Student: The target is an HPt domain-containing protein from Flavobacteriaceae: METPNLNYIKELSGGDLAFEQNILDVLKKEFPEEYSLFNKNFEKQDYNELANNVHKIKHKISILGFKKGLTLASKFEKDLKKGDTKLYKDFINILNKIHVYLVV

The starting binder is a nanobody: QWQLVESGGGLVQAGGSLRLSCTASGFTVSRNVMGWYRQTAGNEREWVAFILIDGFKIYADSVKGRFTISRDNAKNTVYLQMNSLKPEDTAVYYCAARRIGRKDMSWGQGTPVTVSS

In silico complex, binder last:
Amino acid sequence: METPNLNYIKELSGGDLAFEQNILDVLKKEFPEEYSLFNKNFEKQDYNELANNVHKIKHKISILGFKKGLTLASKFEKDLKKGDTKLYKDFINILNKIHVYLVV
Amino acid sequence: QWQLVESGGGLVQAGGSLRLSCTASGFTVSRNVMGWYRQTAGNEREWVAFILIDGFKIYADSVKGRFTISRDNAKNTVYLQMNSLKPEDTAVYYCAARRIGRKDMSWGQGTPVTVSS
Repeated sequence: METPNLNYIKELSGGDLAFEQNILDVLKKEFPEEYSLFNKNFEKQDYNELANNVHKIKHKISILGFKKGLTLASKFEKDLKKGDTKLYKDFINILNKIHVYLVV
Repeated sequence: QWQLVESGGGLVQAGGSLRLSCTASGFTVSRNVMGWYRQTAGNEREWVAFILIDGFKIYADSVKGRFTISRDNAKNTVYLQMNSLKPEDTAVYYCAARRIGRKDMSWGQGTPVTVSS
């Protein structure tokens, strides 16, 4: 339903294409590292670290235009602090959409 | 009128630290994209760091891990903490603001930073 997009980044950039590209370059560099770390922390069942990991990733979810996805990520972060992983599949679906979008 | 006033620049030895401040008047730092640029003689200003409206921080590769941008909304001030300084960090540092939906930047006067070896 929600898909990643650049509408918010373009609004922040106000037509400054160099600034827009700088944000996009940062996303392309950092997101794969954060996604890889998320998978590693999930395998280790380190739920406190996983919650910290989700906290960082949700900034990128928000910047890429997810509103409902940001709400889900915030709830998932809170659930993880209690050891609850029920939103894992939904969260991973968001990460996969972002992954596909950022592979140009 | 939008005004940005930088402070905190100076001379520092390589490996040292400085904290730059930028106090805004005429607008609220938390409602705008705030950032830092730097410029060496004969070159265009280059991007250093931004803090976005939601608090997301981005850094140029050359400073990532050494510099930290932050803001204090109560003081309407943005900071650049510069650690592990190198001679190549020598520049005039400018605070910058971008109103959402606008291309134009608002600039401060600049604060010189010199890093000696």

Where do they meet?

Tutor: The site includes the target's loop from Gly14 to Asp16 and helical residues such as Leu12, Phe19, Ile23, His59 and Ile63. The nanobody's CDR1 and CDR2 loops cover the helical surface, while CDR3 lies along the target's loop. Numbering is sequential along each chain and follows no antibody scheme. All structures and outcomes here are computed, and none is confirmed by experiment.

Student: What does V33I+R102Q do to the starting nanobody?

Tutor: It is predicted to diminish binding greatly. Val33 in CDR1 rests on the target's Leu12 and Phe19, while Arg102 in CDR3 only grazes its Ser13 and Gly14. The mutant cannot be placed reliably on the target. Isoleucine may crowd the interface, but either mutation could be responsible.

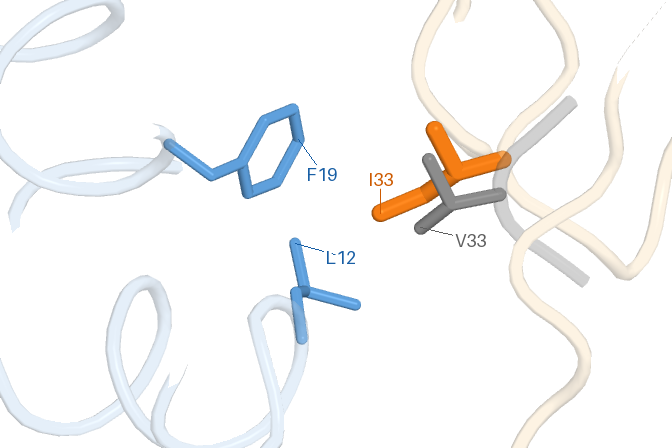
V33I is shown with target Leu12 and Phe19, the old side chain in gray, the new in orange and target residues in blue. Only one of the repeated predictions is pictured each time, with dashes for its possible hydrogen bonds; the text goes by what most predictions agree on, which may be fewer bonds.

Student: And G101D, in CDR3?

Tutor: That is expected to hurt badly. Gly101 makes a backbone hydrogen bond with target Glu11, whereas aspartate finds no lasting contact. The binder's Lys103 also loses its hold on the target's loop. Glycine may allow a backbone shape that other residues resist.

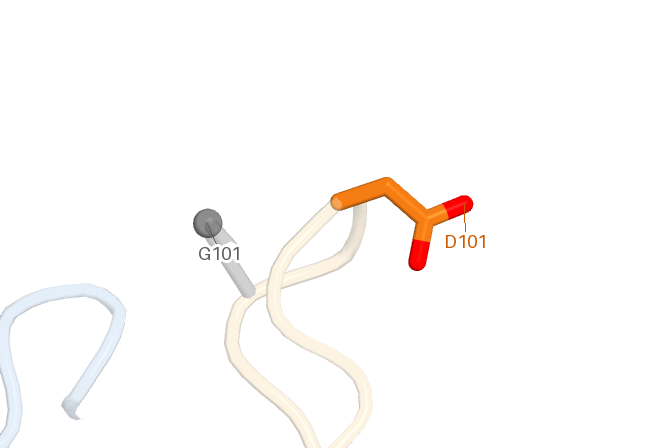
G101D is shown with the old binder laid onto the new pose and no target residue close enough to draw.

Student: How about F56E, in CDR2?

Tutor: It is far inferior by the score. Phe56 lies against the target's His59, Lys60 and Ile63, and with glutamate no dependable pose emerges. A charged group probably suits this partly hydrophobic patch poorly.

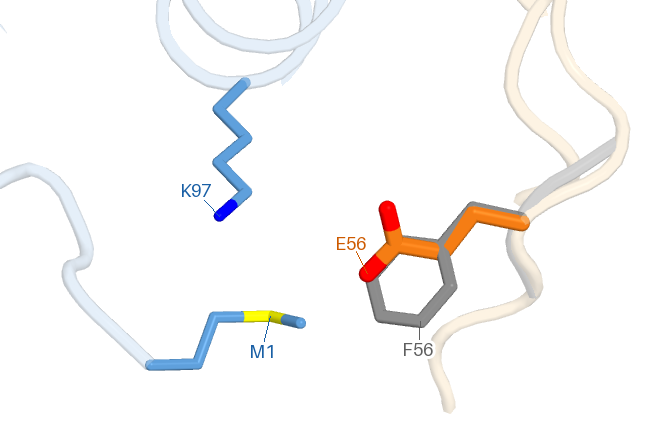
F56E is shown with target Met1 and Lys97, the old binder laid onto the new pose.

Student: What happens with I53V, in the same loop?

Tutor: Predicted binding is about unchanged, so the start remains the running best. Ile53 sits against target Leu12, and the shorter valine just brushes Leu12 and Tyr8. The extra carbon seems to contribute little.

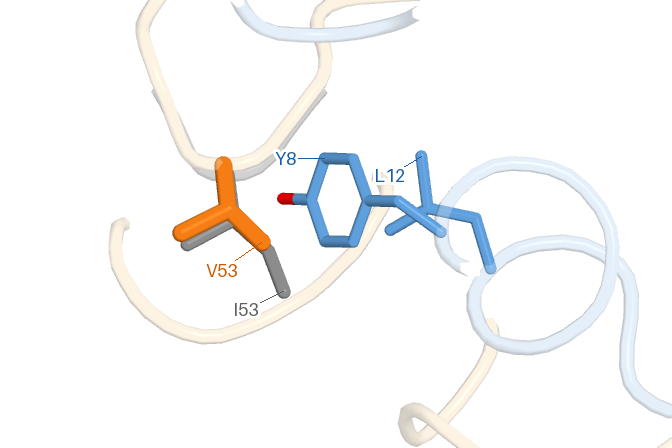
I53V is shown with target Tyr8 and Leu12.

Student: And F56I?

Tutor: This is predicted to boost binding and becomes the running best. Isoleucine keeps the contacts with target His59 and Ile63 but gives up Lys60. Elsewhere, the binder's Leu52 now meets Leu12, its Asp54 hydrogen-bonds to Tyr8, and its Asp61 leans on Lys29, although CDR3 loses a contact with Glu11 and a hydrogen bond to Gly14. A smaller hydrophobic side chain may let CDR2 settle closer.

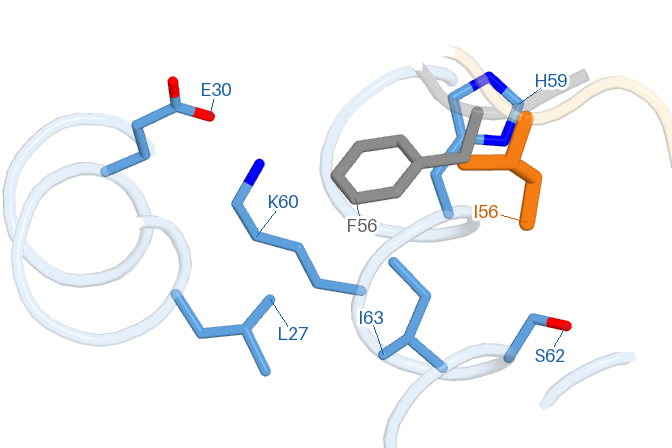
F56I is shown with target residues including His59, Lys60 and Ile63.

Student: With Ile56 in place, what does G101T do?

Tutor: It is expected to hurt severely. The backbone hydrogen bond to target Glu11 disappears, and threonine forms nothing steady instead. Since a neutral residue fares like aspartate, the likely problem is having a side chain here at all.

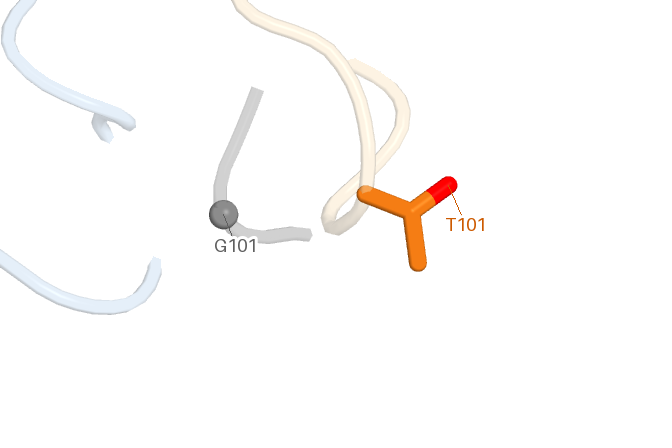
G101T is shown with the old binder overlaid on the new pose and no target residue within drawing range.

Student: What about V33M+L52T?

Tutor: By the score, it is far inferior to the running best. Val33 and Leu52 both touch target Leu12, and the mutant has no trustworthy pose. Lengthening one and making the other polar may spoil that hydrophobic cluster, though their effects cannot be separated here.

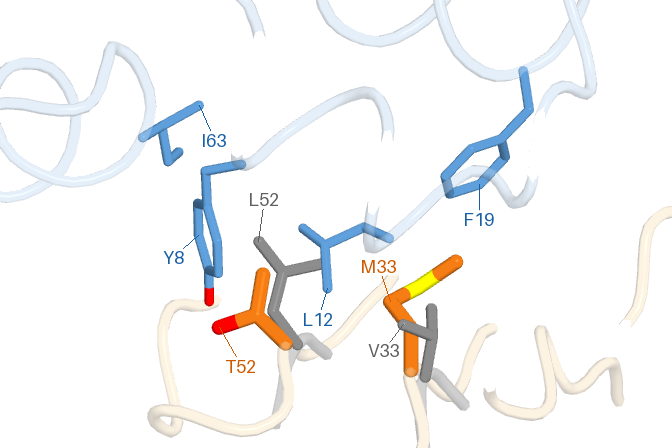
V33M+L52T is shown with target Tyr8, Leu12, Phe19 and Ile63.

Student: And I100N, in CDR3?

Tutor: It is predicted to diminish binding sharply. Ile100 only skims target Glu11 and Leu12 in the running best, and asparagine holds neither. Neighboring Gly101 loses its hydrogen bond to Glu11, although the binder's Leu52 gains a contact with Ile63. Isoleucine may help position the loop despite its light touch.

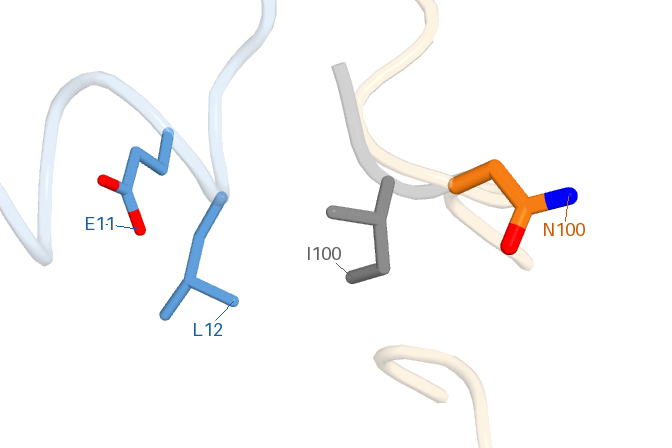
I100N is shown with target Glu11 and Leu12.

Student: How does V33A fare?

Tutor: It is expected to hurt a great deal, and the binder's placement becomes uncertain. With two fewer carbons, alanine probably cannot fill the space valine occupies against target Leu12 and Phe19.

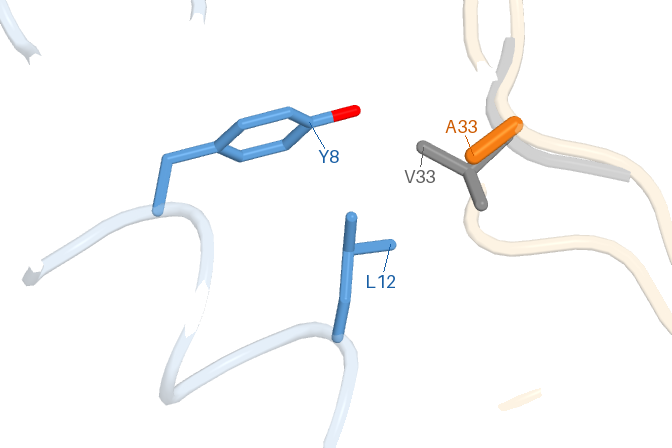
V33A is shown with target Tyr8 and Leu12, the old binder laid onto the new pose.

Student: What of F50V, in CDR2?

Tutor: This mutant is far inferior by the score. Phe50 meets target Phe19, one aromatic residue against another, and valine yields no reliable pose. It is presumably too short to replace the ring.

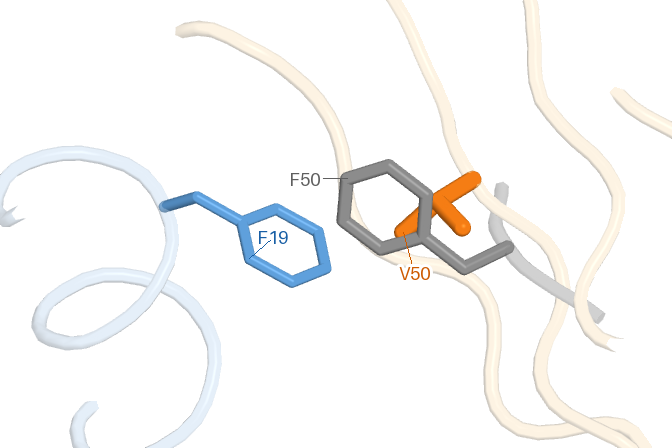
F50V is shown with target Phe19.

Student: And I56V+R102F?

Tutor: The pair is predicted to diminish binding greatly, leaving no credible arrangement to inspect. Valine may cover target His59 and Ile63 less well, or phenylalanine may disturb CDR3 beside target Ser13 and Gly14. Neither mutation can be singled out.

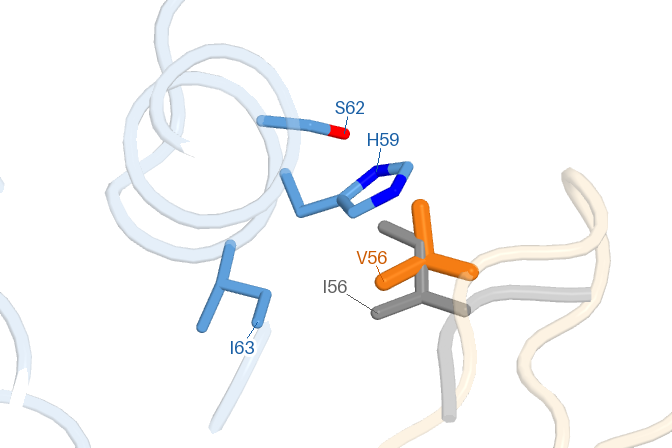
I56V is shown with target His59, Ser62 and Ile63.

Student: What does I53P+R99K do?

Tutor: It is expected to help, and both mutations join the running best. Pro53 keeps the contact with target Leu12, which Lys99 in CDR3 now grazes, where Arg99 has no stable partner. Gly101 gains a backbone hydrogen bond to Leu12, Lys103 trades a contact with target Asp16 for one with Gly14, and Arg98 loses its hydrogen bond to target Ser13. Proline may stiffen CDR2, but the credit belongs to the pair.

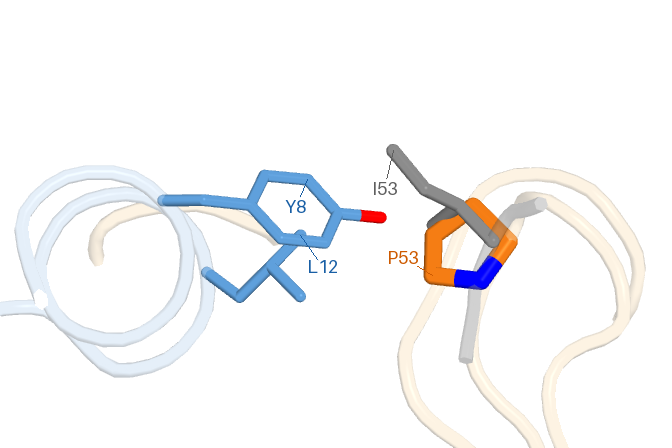
I53P is shown with target Tyr8 and Leu12.

Student: What about I56F on this background?

Tutor: Restoring phenylalanine is far inferior by the score. The ring regains target Lys60, and CDR3 adds contacts with Glu11 and Asp16. However, the binder loses its hydrogen bonds from Asp54 to Tyr8 and from Gly101 to Leu12, along with Ile58's contact with target Ile63. This fits the idea that the bulkier ring changes how CDR2 sits.

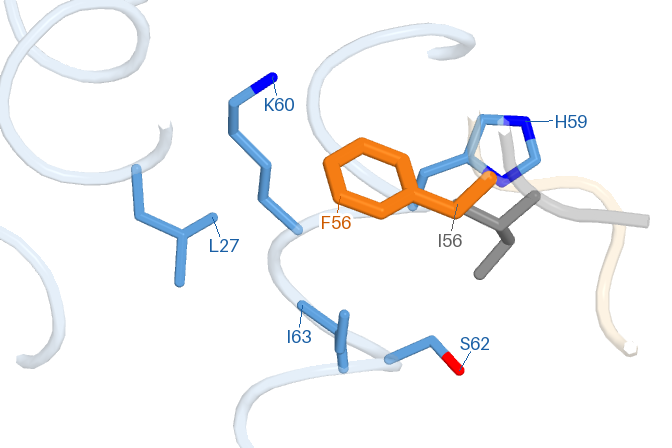
I56F is shown with target residues including His59, Lys60 and Ile63.

Student: And R98K, in CDR3?

Tutor: It is superior by the score and becomes the running best. Lysine keeps arginine's salt bridge to target Asp16 and its contact with Ser13, while also reaching Phe19 and hydrogen-bonding to the Ser13 backbone. The binder's Lys103 recovers its backbone hydrogen bond to Gly14, though Gly101 loses the one to Leu12. Lysine's compact charged tip may fit better beside this loop.

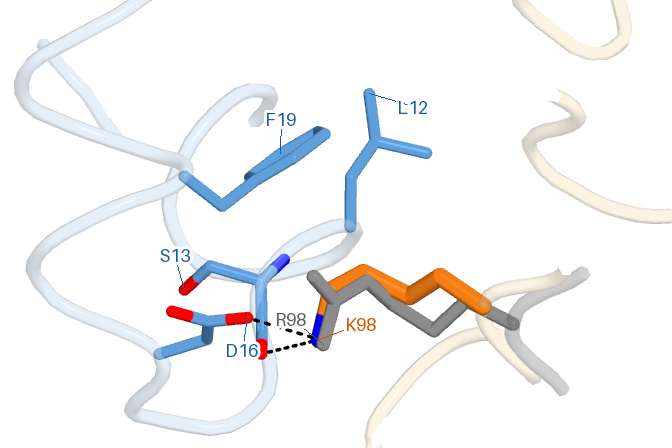
R98K is shown with target Leu12, Ser13, Asp16 and Phe19.

Student: How does V33M do alone?

Tutor: It is expected to hurt considerably. Methionine still touches target Leu12 and Phe19, while CDR3 swaps a backbone hydrogen bond to Gly14 for one to Leu12. Those contacts hardly explain so large a drop, although a longer, more flexible side chain may fit less snugly.

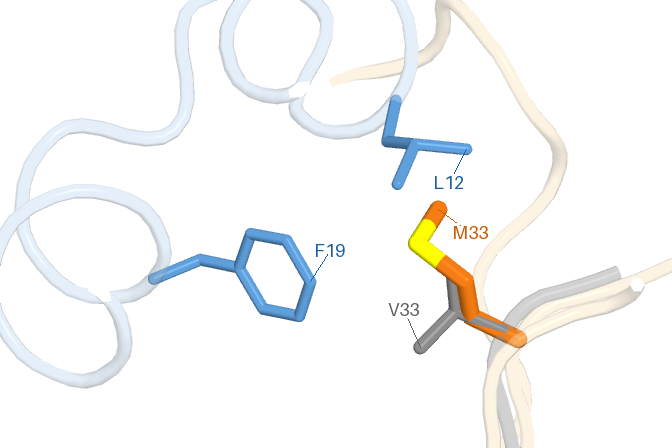
V33M is shown with target Leu12 and Phe19.

Student: And K98Y?

Tutor: That is predicted to diminish binding. Tyrosine still touches target Ser13, Asp16 and Phe19, but a hydrogen bond replaces the salt bridge to Asp16, and the bond to the Ser13 backbone is lost. So are Ile100's contact with target Glu11 and Lys103's bond to Gly14. Positive charge appears to matter here.

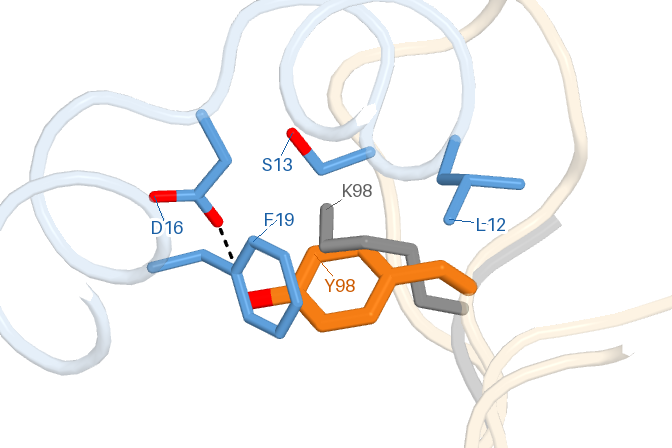
K98Y is shown with target Leu12, Ser13, Asp16 and Phe19.

Student: Which design is best overall?

Tutor: The one carrying I53P+F56I+R98K+R99K, which has a confidently predicted interface and is far superior to the start by the score: QWQLVESGGGLVQAGGSLRLSCTASGFTVSRNVMGWYRQTAGNEREWVAFILPDGIKIYADSVKGRFTISRDNAKNTVYLQMNSLKPEDTAVYYCAAKKIGRKDMSWGQGTPVTVSS

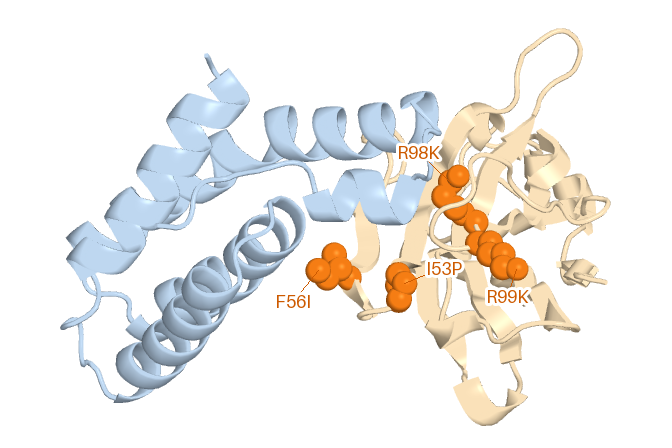
The whole final complex is shown with the target pale blue, the binder pale orange and side chains that differ from the start as orange spheres.

Student: So what does this target want from a binder?

Tutor: The predictions favor closely fitted hydrophobic side chains: Val33 against target Leu12 and Phe19, aromatic Phe50 against Phe19, and Ile56 against His59 and Ile63. Position 53 is more tolerant. Along the target's loop, they favor a positive residue at 98 facing Asp16, preferably lysine, with Ile100 and Gly101 keeping the backbone near Glu11. The binder's Trp47, Asp54, Ile58 and Lys64 also make contacts, but no mutant probes them.

The changes to avoid are a larger or smaller residue at 33, valine at 50, glutamate or phenylalanine at 56, polar asparagine at 100, and a side chain at 101.